Student: What is the target, and where does the binder sit on it?

Tutor: It is a ribbon-helix-helix CopG family protein from Rhodospirillales, possibly just one domain. The site is a mostly helical surface, rich in leucines and dotted with charged residues, plus a loop carrying a phenylalanine and two prolines.

Student: Here is the target sequence: MPAKNRVPVTVWLRPEEKSEVVALARQARLSISDLVRRLATGRALPDVHRHEAVIALVKVNADQARLGNLLRMALSDADFKPPDGVTLERLFDTIRETQSILKTKIEEL

And here is the starting minibinder, 91 residues long: EEEEEEDEEEEEEEEEEEEERQRDFWAFIPFAAYMQRVRLNLLVGLMTPKEVREEIKRAKAIVAKFKNKDFRKEGKYYIAALKELLKFMEQ

Structure prediction before any mutation:
Amino acid sequence: MPAKNRVPVTVWLRPEEKSEVVALARQARLSISDLVRRLATGRALPDVHRHEAVIALVKVNADQARLGNLLRMALSDADFKPPDGVTLERLFDTIRETQSILKTKIEEL
Amino acid sequence: EEEEEEDEEEEEEEEEEEEERQRDFWAFIPFAAYMQRVRLNLLVGLMTPKEVREEIKRAKAIVAKFKNKDFRKEGKYYIAALKELLKFMEQ
């Protein structure tokens, strides 16, 4: 039984937009419906930019995952060594910190 | 002899390109990680549009130093993404 006083809403997304929304929901450990409801109802209707802010969060998340994957691939290559002065721990900490802030912001919505 | 000289020259060019790529990669990773934080901080209100515009100036200078064309293109992507977000936030 759906939650009290909830009605369906239909939205049409381009395939790439749907993939981004699914990825964000998975990372936040939310259903797509819960993610959309939190993002849509966490903002006053006068805040016309809230929807675009959601899209921006999704894009930051996708680029974050891509960056992490790129670094991991480079480190698996024996001939690809960081130069002196590059602290891998700080690089990964920076990436993880940004990811943590993203997750927290999504959960607040 | 001449063939060996051409092979040596080609190998030297490939080695130089690989060194350039790796040098740019290790400059690109911390740059991209920081740009992602700037994007997020602008979104959540921890940085102002004025502060972000200063970061874009700094980012342009960093990207201009990349010699590998792929990493220069990647750096420009992050700058463009941040500019687009600024445009959205200032509406």

How are swaps in the binder judged?

Tutor: Every structure and outcome here is computed, and none is confirmed by experiment.

Student: Binder Ile29, in helix 1, rests against target Leu91. How does Ile29→Leu compare with the starting design?

Tutor: It probably underperforms it by a wide margin. The binder can't be placed reliably, so there are no new contacts to read. Both side chains are hydrophobic and equal in size, which suggests that leucine's particular shape fits poorly.

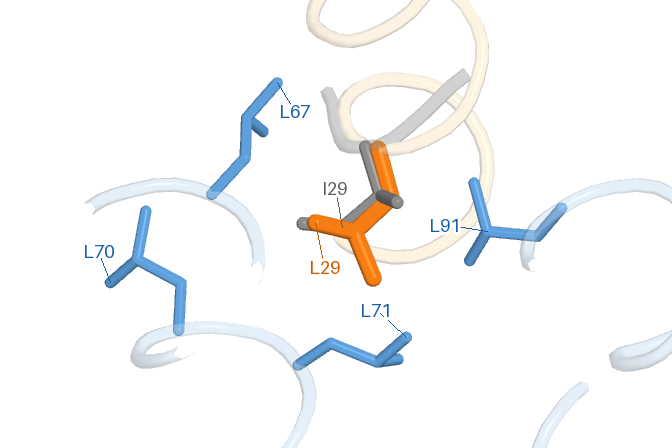
Ile29→Leu, with the old side chain gray, the new one orange, and target Leu67, Leu70, Leu71 and Leu91 blue. Dashes in these pictures mark polar contacts in a single prediction; the discussion ignores those that don't recur across predictions.

Student: Ala33, a turn further on, just grazes target Leu67, Thr94 and Ile95. Does the binder bind better with Ala33→Val?

Tutor: No, it is predicted to bind far worse, and no dependable complex emerges. There may be no room for valine's two extra methyl groups, and valine also suits a helix less well.

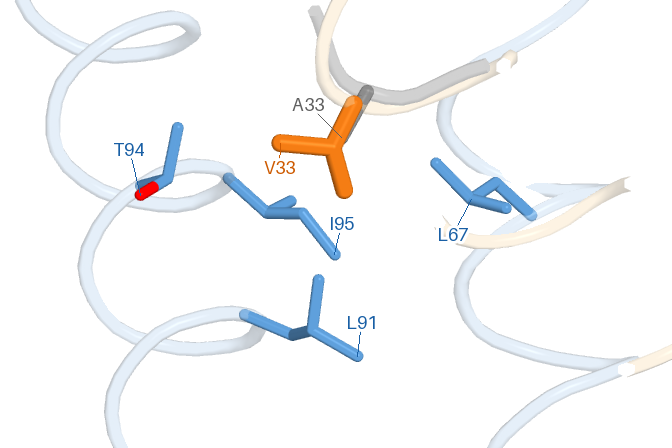
Ala33→Val beside target Leu67, Leu91, Thr94 and Ile95.

Student: Arg21, in helix 1, brushes Phe80 in the target's loop. Should Arg21→Leu bind worse than the starting design?

Tutor: Yes, it is expected to bind worse. The leucine settles against Phe80, but binder Trp26 loses its own contact with that ring. The new contact may come at the cost of a more useful one.

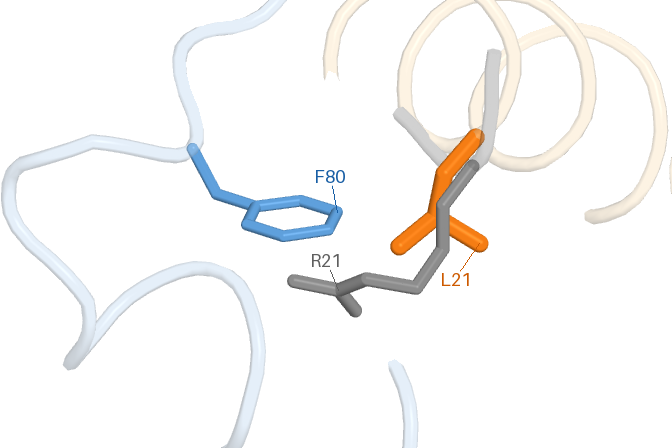
Arg21→Leu beside target Phe80.

Student: In helix 3, Tyr77 lies against target Asp63 and hydrogen-bonds to it. Tyr78 skims target Asp63, Arg66 and Leu67, and Leu85 skims target Ala56. Would Tyr77→Trp, Tyr78→Arg and Leu85→Ala together mature affinity?

Tutor: No, they erode predicted affinity, so the starting design stays. Trp77 and Ala85 make no lasting target contact, and Arg78 puts a positive charge near target Arg66. Binder Arg21 and Ile29 gain contacts with target Phe80 and Leu67 respectively, while binder Gln36 loses its hydrogen bond to the backbone of target Val60. Lost hydrogen bonds and repulsion are plausible causes, but no one swap can be blamed.

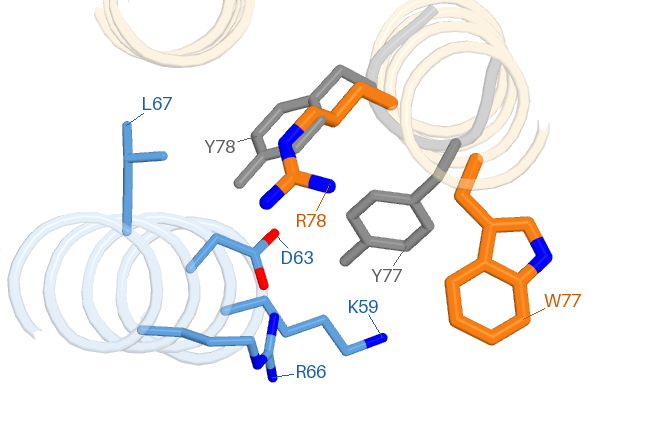
Tyr77→Trp and Tyr78→Arg near target Lys59, Asp63, Arg66 and Leu67.

Student: Gln22, in helix 1, touches target Phe80 and hydrogen-bonds to the backbone of target Asp79. How does Gln22→Asp measure up?

Tutor: It probably matches the starting design, and isn't kept. Aspartate holds on to the Phe80 contact but drops the hydrogen bond, which suggests that this bond contributes little.

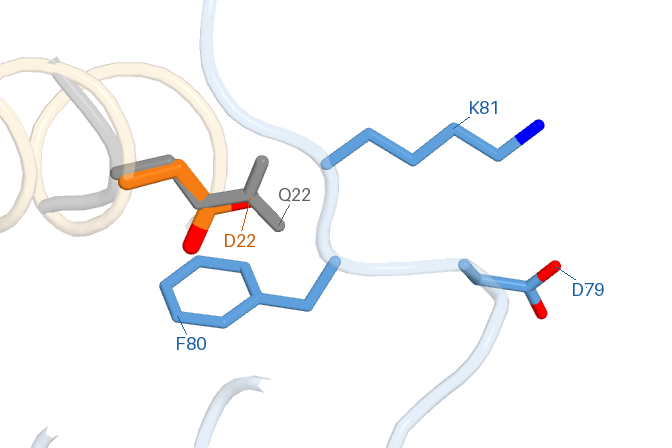
Gln22→Asp beside target Asp79, Phe80 and Lys81.

Student: Pro30, within helix 1, leans on target Leu91. Is binding better with Pro30→Phe?

Tutor: Yes, it is predicted to be better, and this becomes the best design so far. The ring keeps Leu91 and also reaches target Pro83 and Thr87. Binder Ile29 gains target Leu67, and binder Gln22 bonds to the backbone of target Lys81. Meanwhile binder Trp26 stops packing against target Lys81 and Leu88, and binder Gln36 loses its backbone bond. Phenylalanine likely buries more hydrophobic surface, and removing proline may steady the helix.

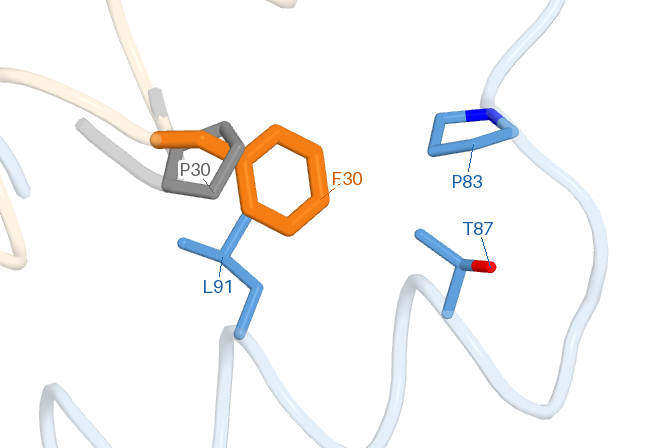
Pro30→Phe with target Pro83, Thr87 and Leu91.

Student: With Phe30 in place, Gln36 in helix 1 sits against target Gln64. Would Gln36→Ile count as affinity maturation?

Tutor: Yes, computed affinity improves, so Ile36 joins Phe30 in the best design so far. It lies against target Asp63 and Leu67. With glutamine's hydrogen bonds already gone, a nonpolar side chain is probably a better neighbor for that leucine.

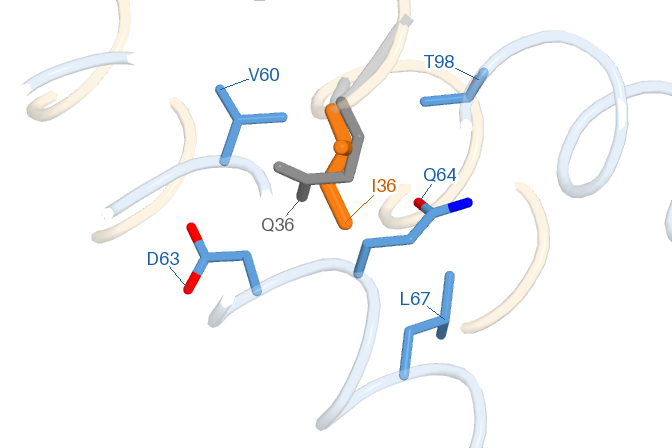
Gln36→Ile among target Val60, Asp63, Gln64, Leu67 and Thr98.

Student: Arg37 in helix 1 forms a salt bridge with target Glu97. In helix 3, Glu74 forms one with target Arg66, and Leu85 grazes target Ala56. How do Arg37→Glu, Glu74→Tyr and Leu85→Thr fare together?

Tutor: They probably fall far below the best design so far, with no trustworthy placement on the target. The swaps remove both charge pairs and would set a glutamate opposite Glu97. That is a likely explanation, though their effects can't be separated.

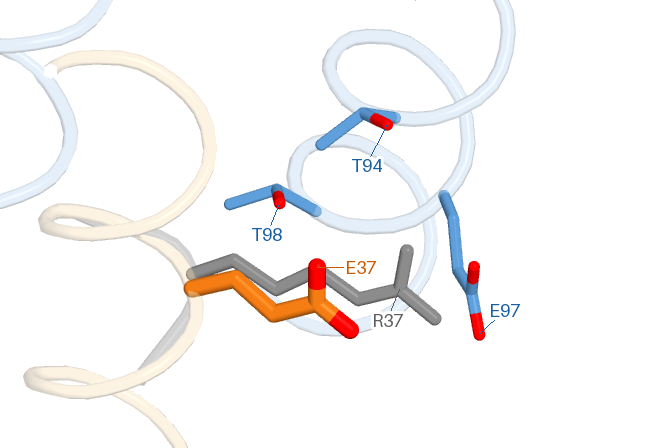
Arg37→Glu near target Thr94, Glu97 and Thr98.

Student: Along helix 1, Ile29 now touches target Leu67, Leu70 and Leu91, Phe30 touches target Thr87 and Leu91, and Leu43 touches target Ala53, Ala56 and Leu57. Does the design bind better with Ile29→His, Phe30→Lys and Leu43→Ile?

Tutor: No, modelled binding is far worse. His29 meets target Leu67 and Leu71, Lys30 hardly reaches the ring's former partners, and Ile43 loses target Ala53. Binder Ile36 also trades target Leu67 for Gln64. Polar side chains probably suit this leucine patch badly, but each swap's share is unknown.

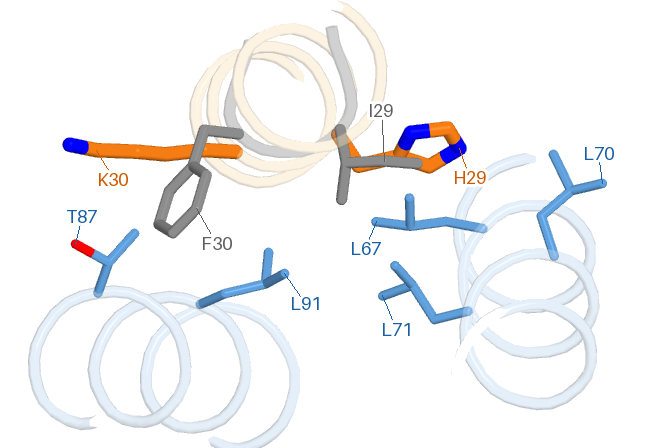
Ile29→His and Phe30→Lys with target Leu67, Leu70, Leu71, Thr87 and Leu91.

Student: Leu40, in helix 1, nestles among target Val60, Thr98, Ile101 and Leu102. In deciding what to keep, should I expect Leu40→Tyr to bind worse?

Tutor: Yes, far worse in the prediction, which finds no convincing bound arrangement. The pocket appears to suit a medium-sized aliphatic side chain, and tyrosine may be too bulky and too polar at its tip.

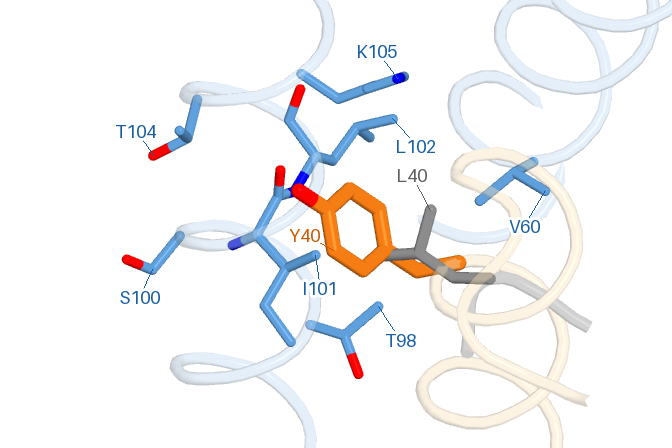
Leu40→Tyr laid onto the earlier design's pose, near target Val60, Thr98, Ile101 and Leu102.

Student: Phe88, in helix 3, rests on target Glu52. Is Phe88→Met an affinity-maturing swap?

Tutor: No, predicted affinity stays flat, and the best design so far is unchanged. Methionine rests on the same glutamate, so this contact doesn't seem to need an aromatic ring.

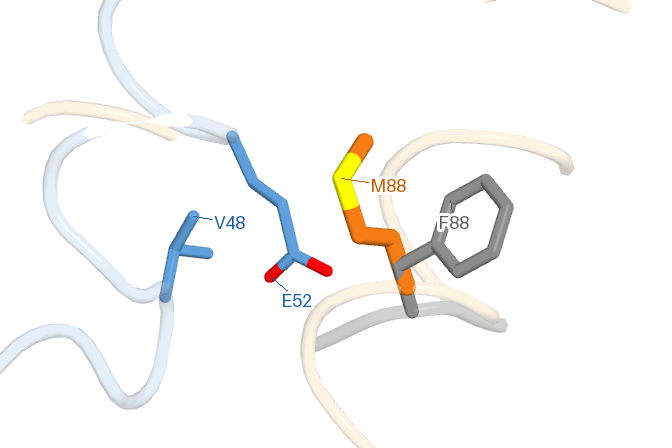
Phe88→Met, with the old binder laid onto the new pose, near target Val48 and Glu52.

Student: Back at Leu40, in its pocket of target Val60, Thr98, Ile101 and Leu102, what is the effect of Leu40→Lys?

Tutor: It probably does far worse than the best design so far, and its position on the target is uncertain. Lysine is flexible, but burying its charge would be costly. Together with tyrosine, it suggests that the pocket needs both a good fit and a nonpolar occupant.

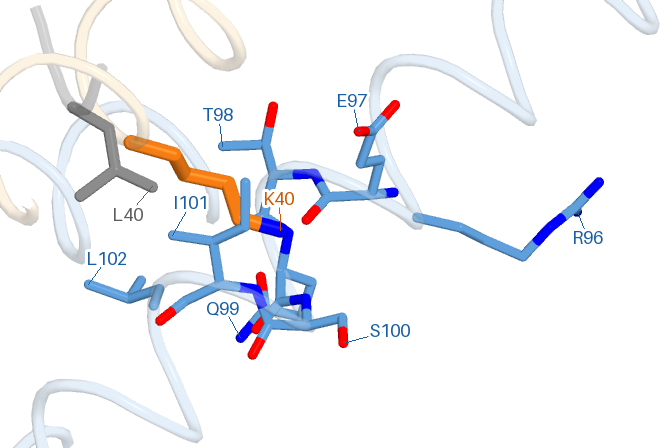
Leu40→Lys laid onto the earlier design's pose, near target Glu97, Thr98, Ile101 and Leu102.

Student: Ile29 sits against target Leu67, Leu70 and Leu91. Does Ile29→Met improve binding?

Tutor: No, it is predicted to bind about the same, so isoleucine stays. Methionine keeps the first two contacts and exchanges target Leu91 for Leu71, while binder Trp26 picks up Leu91, among other shifts. Its flexible chain may adapt to a space where leucine's forked end doesn't fit, although the leucine swap belongs to a design without Phe30 and Ile36.

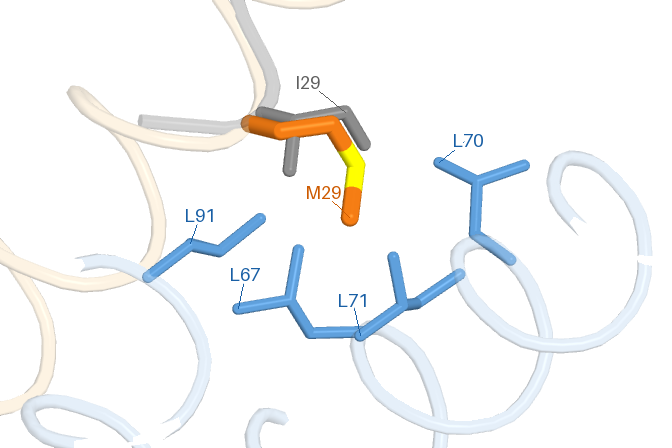
Ile29→Met among target Leu67, Leu70, Leu71 and Leu91.

Student: Tyr78, in helix 3, now lies against target Asp63. Should the Tyr78→His design bind worse?

Tutor: No, expected binding is about the same, and the swap isn't carried forward. Histidine makes only glancing contact with Asp63, so close packing here seems to matter little.

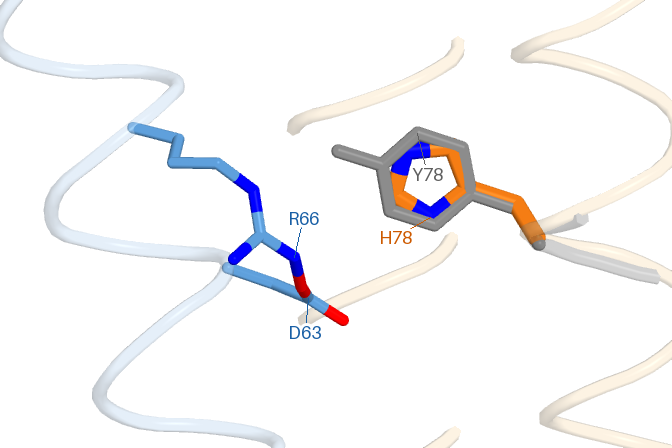
Tyr78→His near target Asp63 and Arg66.

Student: Arg39, in helix 1, lies along target Val60 and forms a salt bridge with target Asp63. Would Arg39→Asn mature affinity?

Tutor: No, predicted affinity drops sharply, and the binder has no reliable position from which to read contacts. Asparagine is short and neutral, so it presumably replaces neither the charge pair nor the packing of arginine's long stem.

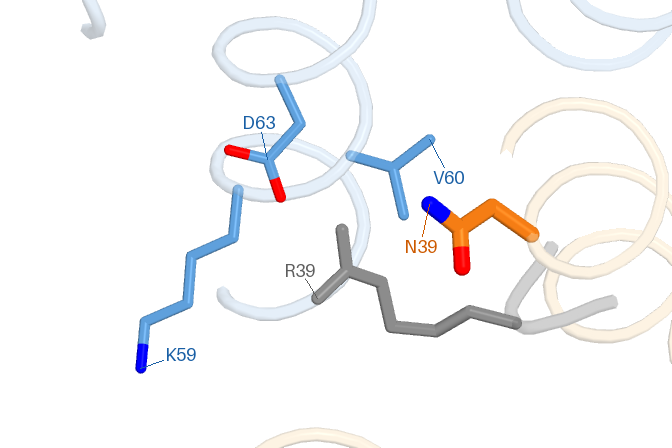
Arg39→Asn laid onto the earlier design's pose, near target Lys59, Val60 and Asp63.

Student: Gln22 touches target Phe80 and bonds to the backbone of target Lys81. Asn41, also in helix 1, brushes target Ile101, and Phe88 rests on target Glu52. How do Gln22→Val, Asn41→Lys and Phe88→Met together compare with the best design so far?

Tutor: They probably outperform it, and all three are kept. Val22 retains target Phe80, Met88 retains target Glu52, and Lys41 lies along target Ile101 and forms a salt bridge with target Glu97. At the target's loop, binder Arg23 gains Pro83, binder Trp26 moves its hydrogen bond from the backbone of Lys81 to that of Phe80, and binder Phe30 shifts from Thr87 to Val86. The new salt bridge is an appealing explanation, and Phe88→Met alone is neutral, but the contributions of Lys41 and Val22 can't be told apart.

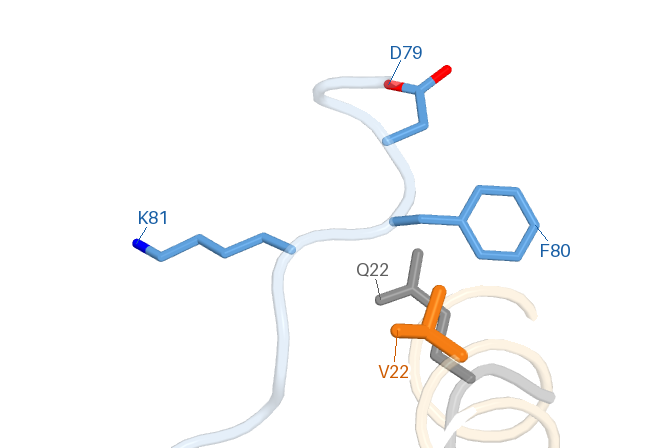
Gln22→Val beside target Asp79, Phe80 and Lys81.

Student: Which design is best overall?

Tutor: The one carrying Gln22→Val, Pro30→Phe, Gln36→Ile, Asn41→Lys and Phe88→Met. It is predicted to bind far better than the start, and its interface is modelled with confidence.

Its sequence is: EEEEEEDEEEEEEEEEEEEERVRDFWAFIFFAAYMIRVRLKLLVGLMTPKEVREEIKRAKAIVAKFKNKDFRKEGKYYIAALKELLKMMEQ

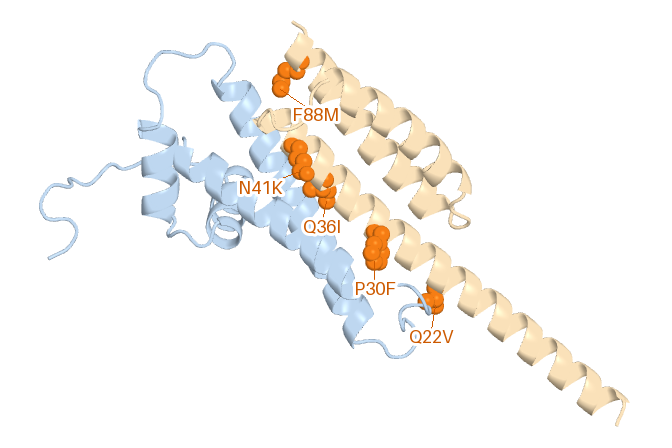
The final complex, with the target pale blue, the binder pale orange, and side chains that differ from the start as orange spheres.

Student: So what does this target want from a binder?

Tutor: The predictions favor a hydrophobic face on binder helix 1. Phe25, Trp26 and Phe30 cover the target's loop and neighboring leucines, though only position 30 of these is tested by swaps. Binder position 29 takes isoleucine or methionine, 33 favors alanine over valine, 36 favors isoleucine over glutamine, and 40 favors leucine.

Around that face, they favor complementary polar groups: binder Arg39 and Tyr77 at target Asp63, binder Arg37 and Lys41 at target Glu97, and binder Glu74 at target Arg66. The case is clearest for Arg39, the only one swapped alone. Binder positions 22, 78 and 88 tolerate some change.

The things to avoid are leucine at 21 or 29, extra bulk at 33, a large ring or a charge at 40, and a short neutral residue at 39. Less directly, the combined swaps argue against polar residues on the leucine patch and like charges facing target Arg66 or Glu97.